Q: The target is an ANTAR domain-containing protein from Cryobacterium.

Target sequence: MTIESRQQIRQSESWYNPQVHQATGVIIAQTHADPDEALRRLVGHAESTGCPVDAVAADVIARRITFT

Starting binder: MSEENRELVKRLIELLESKVEDPEKREKLRRIAEEGLTQESADEIHEIVIESEPEVVLYIKIMYGIAQLVSEGLLSEEEASRIKSEMLRKILSR

A model of the two together, with the target as the first chain:
């Protein structure tokens, strides 16, 4: 999941969305995970809920979603 | 961006330079490290290194993004400082 998910997001327009990287930073603050793990959690949540990564990122920034 | 953040970003770009073999790309990275990161140069870094060092590009983009969140009041400076410290520690341990 993690390596494959990073490859998918790197080849998508979401990689150019600053909110994706902002949400990753917020997850680091919430979980103390390293950046790759935080990104994996973001993408994994999107996959498990069927939501676009961009929408999940907006929810994380707004603190509508919290990782612990 | 504070002097501490600028220094961290400079260290990240220097790490990228050490991993890139193309002389033209290395020169661009060196120039960006000396001049400082801008919106335009962040996009240049992305195109130079996306295939070879995507982890470092991720770190740079996160650094830029959390600075924007702090300026908008959506992330505290304390949280931002903790994120930067954790990323620096992990980068240096690579």
């Amino acid at each position: 999941m993690t390596i494959e998910s990073r490859q998918q997001i790197r080849q998508s327009e979401s990689w150019y969305n600053p909110q994706v990287h902002q949400a990753t930073g917020v997850i680091i603050a919430q979980t103390h995970a390293d950046p790759d793990e935080a990104l994996r959690r973001l993408v994994g949540h999107a996959e498990s809920t069927g939501c676009p990564v961009d929408a999940v990122a907006a929810d994380v920034i707004a603190r509508r979603i919290t990782f612990t | 961006m504070s002097e501490e953040n600028r220094e961290l970003v400079k260290r990240l770009i220097e790490l990228l330079e050490s991993k890139v073999e193309d002389p033209e790309k290395r020169e661009k990275l060196r120039r960006i490290a000396e001049e400082g990161l801008t919106q335009e140069s962040a996009d240049e870094i992305h195109e130079i290194v996306i295939e070879s060092e995507p982890e470092v590009v991720l770190y740079i983009k996160i650094m830029y993004g959390i600075a924007q969140l702090v300026s908008e009041g959506l992330l505290s400076e304390e949280e931002a400082s903790r994120i930067k410290s954790e990323m620096l520690r992990k980068i240096l341990s690579r």

A: All structures and binding effects here are computed predictions, not measurements.

Q: What does the binder edit I66N do?

A: The calculation favors it, so it becomes the reference, the design to beat. In helix 4, Ile66 grazes the target's Gly25, while Asn66 also brushes Gln22 and Val26. Binder Ile62 gains contact with target Ile28, but other contacts disappear, including a salt bridge, leaving the gain unexplained.

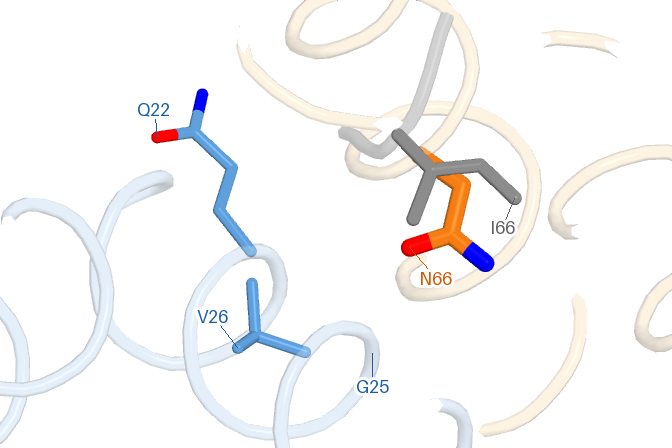
I66N beside target Gln22, Gly25 and Val26, with the old side chain gray, the new one orange and target residues blue. These views use one predicted model apiece and draw its polar contacts as dashes; the text follows the consensus of the predictions, so the two can differ.

Q: What about A42V, I60L and L69N together?

A: Predicted binding is stronger, and all three carry forward. Leu69 in helix 4 rests against the target's Gln22; Asn69 adds hydrogen bonds to its side chain and backbone. Binder Glu72 also replaces Gln68 in bonding to Gln22. Pairing two amides plausibly helps, though the edits at 42 and 60, neither in steady target contact, may contribute.

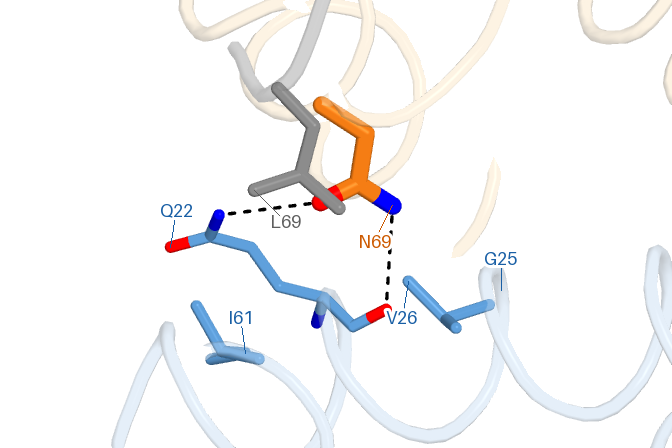
L69N with target Gln22, Gly25, Val26 and Ile61.

Q: And E72T?

A: The prediction hardly moves, so the reference stays. The shorter threonine loses Glu72's hydrogen bond to target Gln22, and binder Asn69 loses one too. Binder Leu74 gains packing against target Arg63, which may compensate.

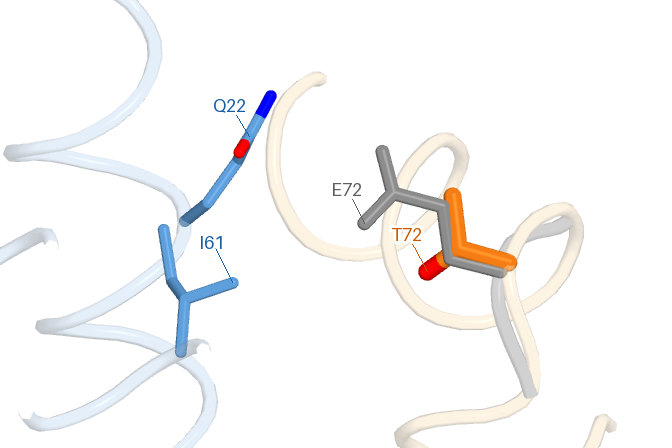
E72T with target Gln22 and Ile61.

Q: How does L75M fare?

A: It comes out level and is not kept. Leucine in this binder loop skims the target's Gly25 and Ala29, and methionine adds only a glancing touch on Val26.

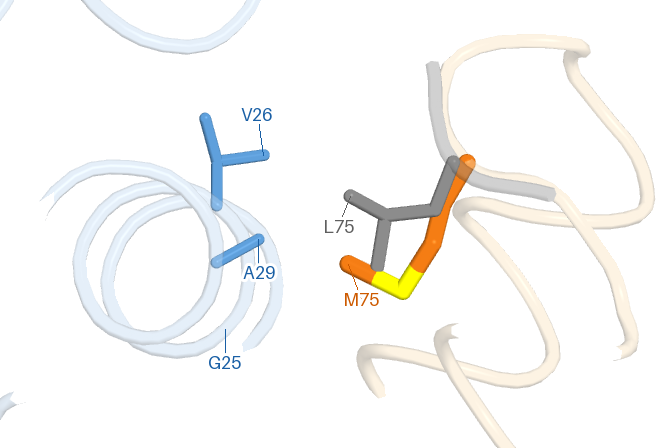
L75M near target Gly25, Val26 and Ala29.

Q: What if I62V joins the reversions N66I and N69L?

A: The predicted effect is neutral, and the reference holds. In helix 4, Val62 keeps Ile62's contact with target Thr24 but not Ile28 or Pro35. Ile66 meets target Gly25 as Asn66 does, and Leu69 gives up the hydrogen bonds to Gln22. New ones, from binder Gln68 to target Gln22 and binder Arg82 to target His32, may offset this.

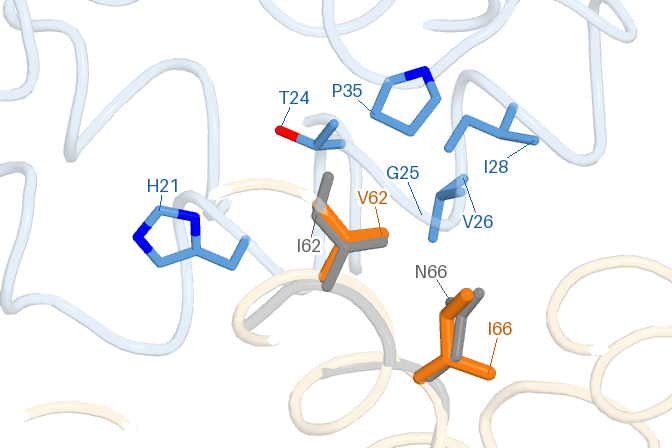
I62V and N66I with target Thr24, Gly25, Ile28 and Pro35.

Q: And I62V and N66I with H46N?

A: This design is more likely to bind, by the model, and becomes the reference. In helix 3, His46 lies against the target's Trp15 and Tyr16, whereas Asn46 hydrogen-bonds to both. Val62 and Ile66 sit as in the previous design. The two designs differ only in that this one has Asn46 and Asn69, suggesting that one or both amides suit the target's polar groups.

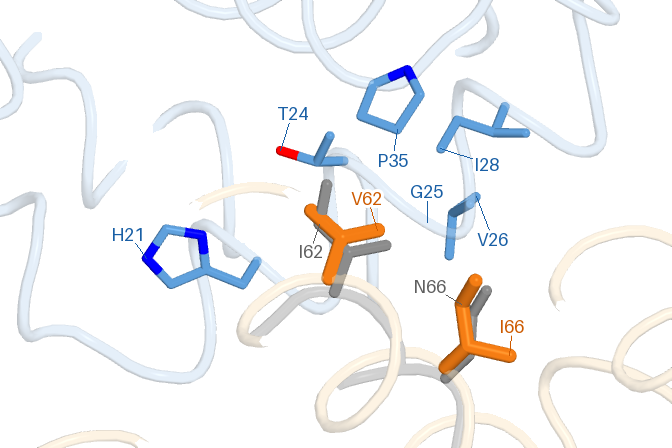
I62V and N66I near target Thr24, Gly25, Ile28 and Pro35.

Q: What comes of E47A, V62R and E79V?

A: Predicted binding is far weaker. Arg62 trades target Thr24 for a salt bridge with Asp36 and a hydrogen bond to Pro35's backbone, while binder Leu58 loses both those neighbors. Ala47 drops a hydrogen bond to target Tyr16, and position 79 still grazes Ala29. The long arginine may disrupt useful packing, though its effect is not isolated.

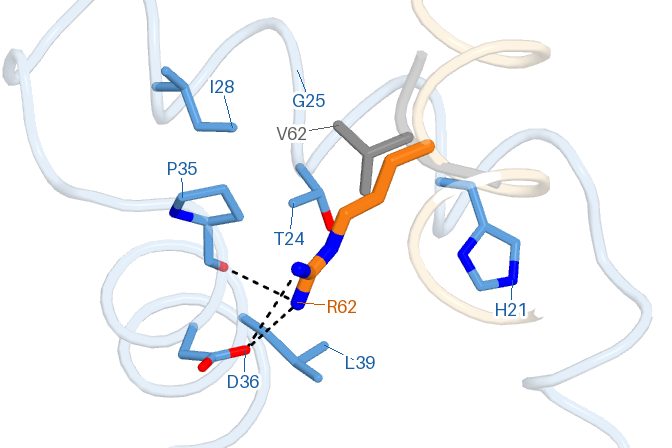
V62R among target Thr24, Pro35, Asp36 and Leu39.

Q: How about D43H, L58T and K61Q?

A: The calculation strongly disfavors them. Leu58 in helix 4 nestles among the target's Trp15, Pro35, Asp36 and Leu39; threonine loses the last two while hydrogen-bonding to Arg10. Binder His43 gains packing against target Tyr16, and Gln61 keeps Lys61's target partners, Trp15 and His21. An underfilled, largely nonpolar patch is one likely cause.

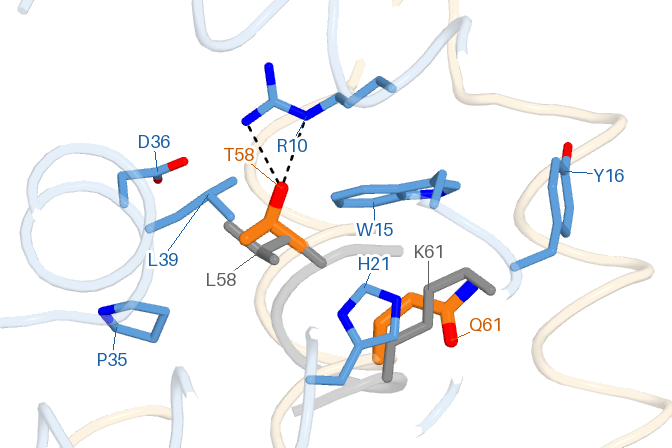
L58T and K61Q with target Arg10, Trp15, His21, Pro35 and Leu39.

Q: What does E79A do alone?

A: Predicted binding is about the same, and the reference stands. Glu79 in helix 5 only brushes target Ala29, so alanine seemingly has little to lose.

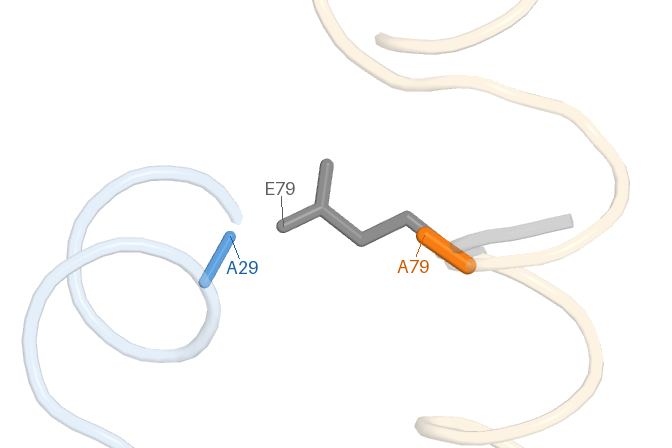
E79A beside target Ala29.

Q: And L58E, Q68N and M87I?

A: The predicted effect is strongly negative. Of Leu58's target partners, Glu58 retains only Trp15. Asn68 still meets target Gln22, while Ile87 in helix 5 loosens methionine's contact with target Pro35. A negative charge probably fits poorly among nonpolar groups and near the target's Asp36, but the edits may share the blame.

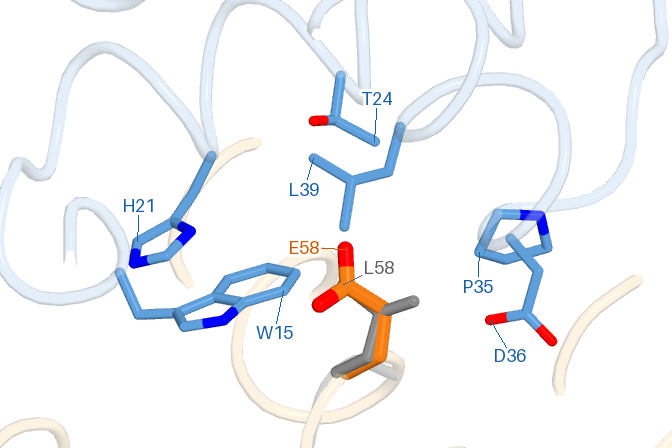
L58E among target Trp15, Pro35, Asp36 and Leu39.

Q: What happens with D43P?

A: The model finds no real difference, so it is not adopted. Asp43's faint contact with target Tyr16 disappears. Proline often disrupts helices, yet this spot in helix 3 appears to tolerate it.

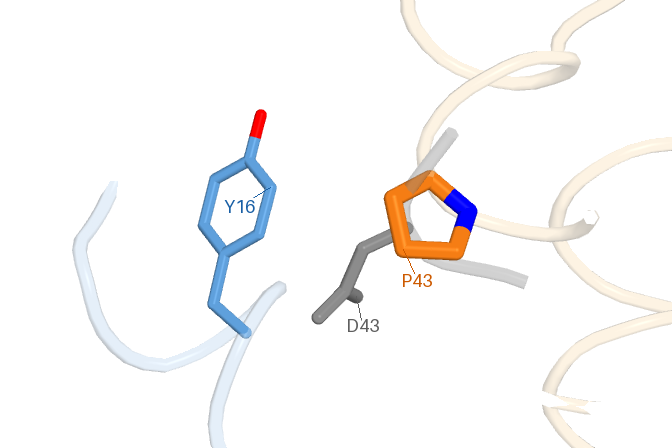
D43P beside target Tyr16.

Q: How do V9I, Q39G and V62N fare?

A: By the model, this design is much less likely to bind. Asn62 hydrogen-bonds to target Thr24, where valine packs, and reaches Pro35, while binder Ile66 slips from target Gly25. Position 9 stays off the interface, and Gly39 loses a light touch on target Pro18. Burying a polar group at 62 may be costly, or glycine may loosen helix 3.

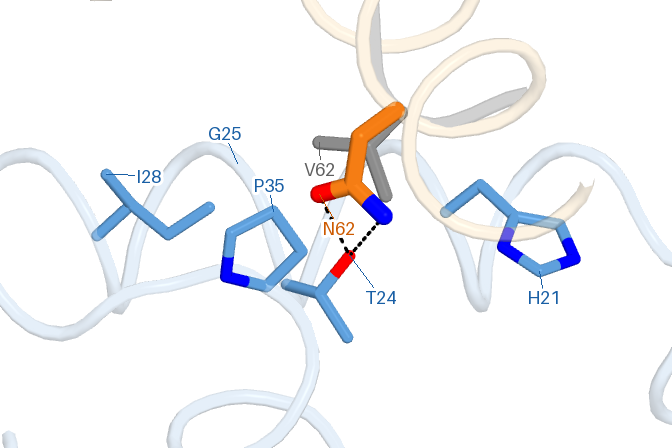
V62N with target Thr24, Gly25 and Pro35.

Q: What about L75Y?

A: It is disfavored by the calculation. Tyrosine sits against target Ala29, which leucine only skims, so the contacts do not explain the drop. Since methionine is tolerated, the rigid ring may be awkward in this loop.

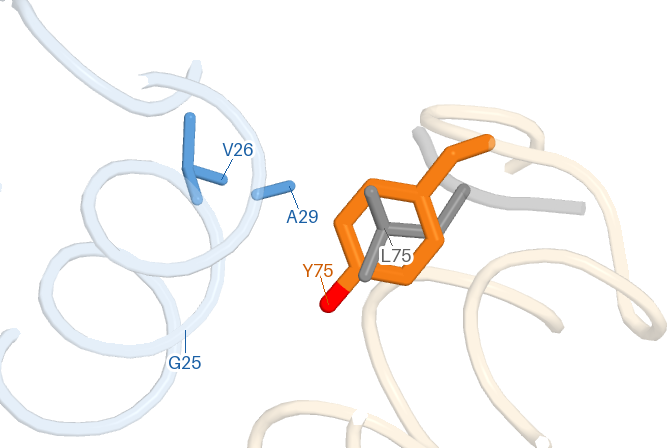
L75Y near target Gly25, Val26 and Ala29.

Q: And L58K, K61R and E79Y?

A: Modelled binding is much weaker. The binder cannot be placed reliably, so its new contacts are unknown. Losing Leu58's packing around target Trp15 and Leu39 is a suspect, as with threonine and glutamate, though that position is never edited alone.

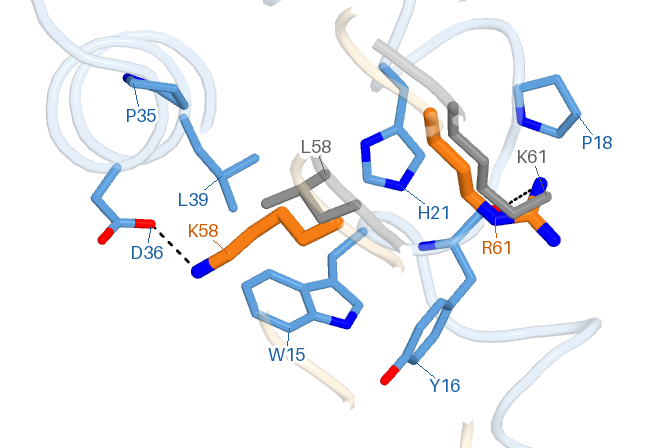
L58K and K61R with target Trp15, His21, Pro35 and Leu39.

Q: What do E47K, E55K and K61Q do?

A: Their predicted effect is sharply negative. Lys55 turns a like-charge pairing with target Asp36 into a salt bridge. However, Lys47 loses the hydrogen bond to target Tyr16, Gln61 keeps target His21 but not Trp15, and binder Lys90 loses its bridge to target Asp34. Those losses may outweigh the gain.

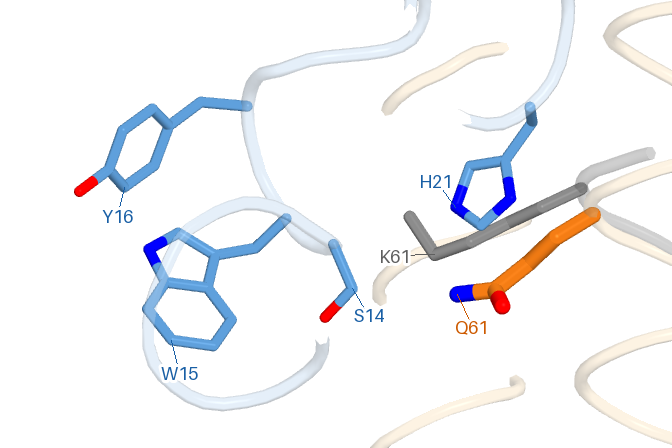
K61Q with target Ser14, Trp15, Tyr16 and His21.

Q: And N46E?

A: The calculation has no clear preference, so Asn46 stays. Glutamate keeps the hydrogen bond to target Trp15 but loses the one to Tyr16, suggesting the latter is dispensable.

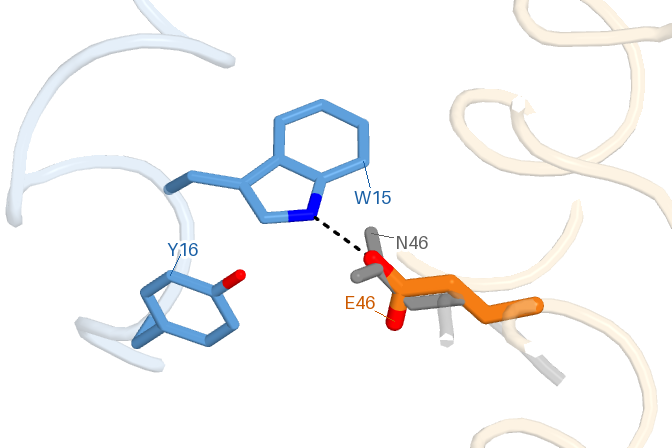
N46E beside target Trp15 and Tyr16.

Q: Which design is best overall?

A: The one carrying A42V, H46N, I60L, I62V and L69N, with position 66 back to isoleucine. Its predicted binding is far stronger than the starting binder's.

Final sequence: MSEENRELVKRLIELLESKVEDPEKREKLRRIAEEGLTQESVDEINEIVIESEPEVVLYLKVMYGIAQNVSEGLLSEEEASRIKSEMLRKILSR

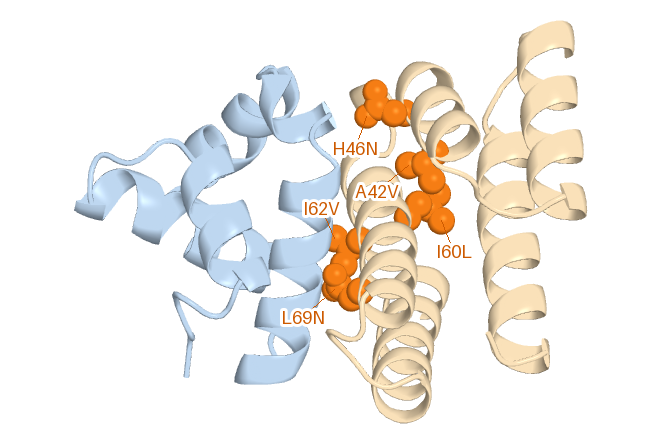
The final complex, with the target pale blue, the binder pale orange and side chains that differ from the start as orange spheres.

Q: What does this target want from a binder?

A: The predictions favor a nonpolar center on helix 4: Leu58 against the target's Trp15, Pro35 and Leu39, and valine or isoleucine at 62 against its Thr24, with Lys61 lying along its Trp15 and His21. On either side they favor hydrogen-bonding groups: asparagine or glutamate at 46 for target Trp15, and asparagine at 69 for target Gln22. Binder positions 43, 72 and 79 appear tolerant.

They disfavor tyrosine at 75 and, judging only from combined edits, polar or charged side chains at 58 or 62 and replacing Lys61, even when a new hydrogen bond or salt bridge appears.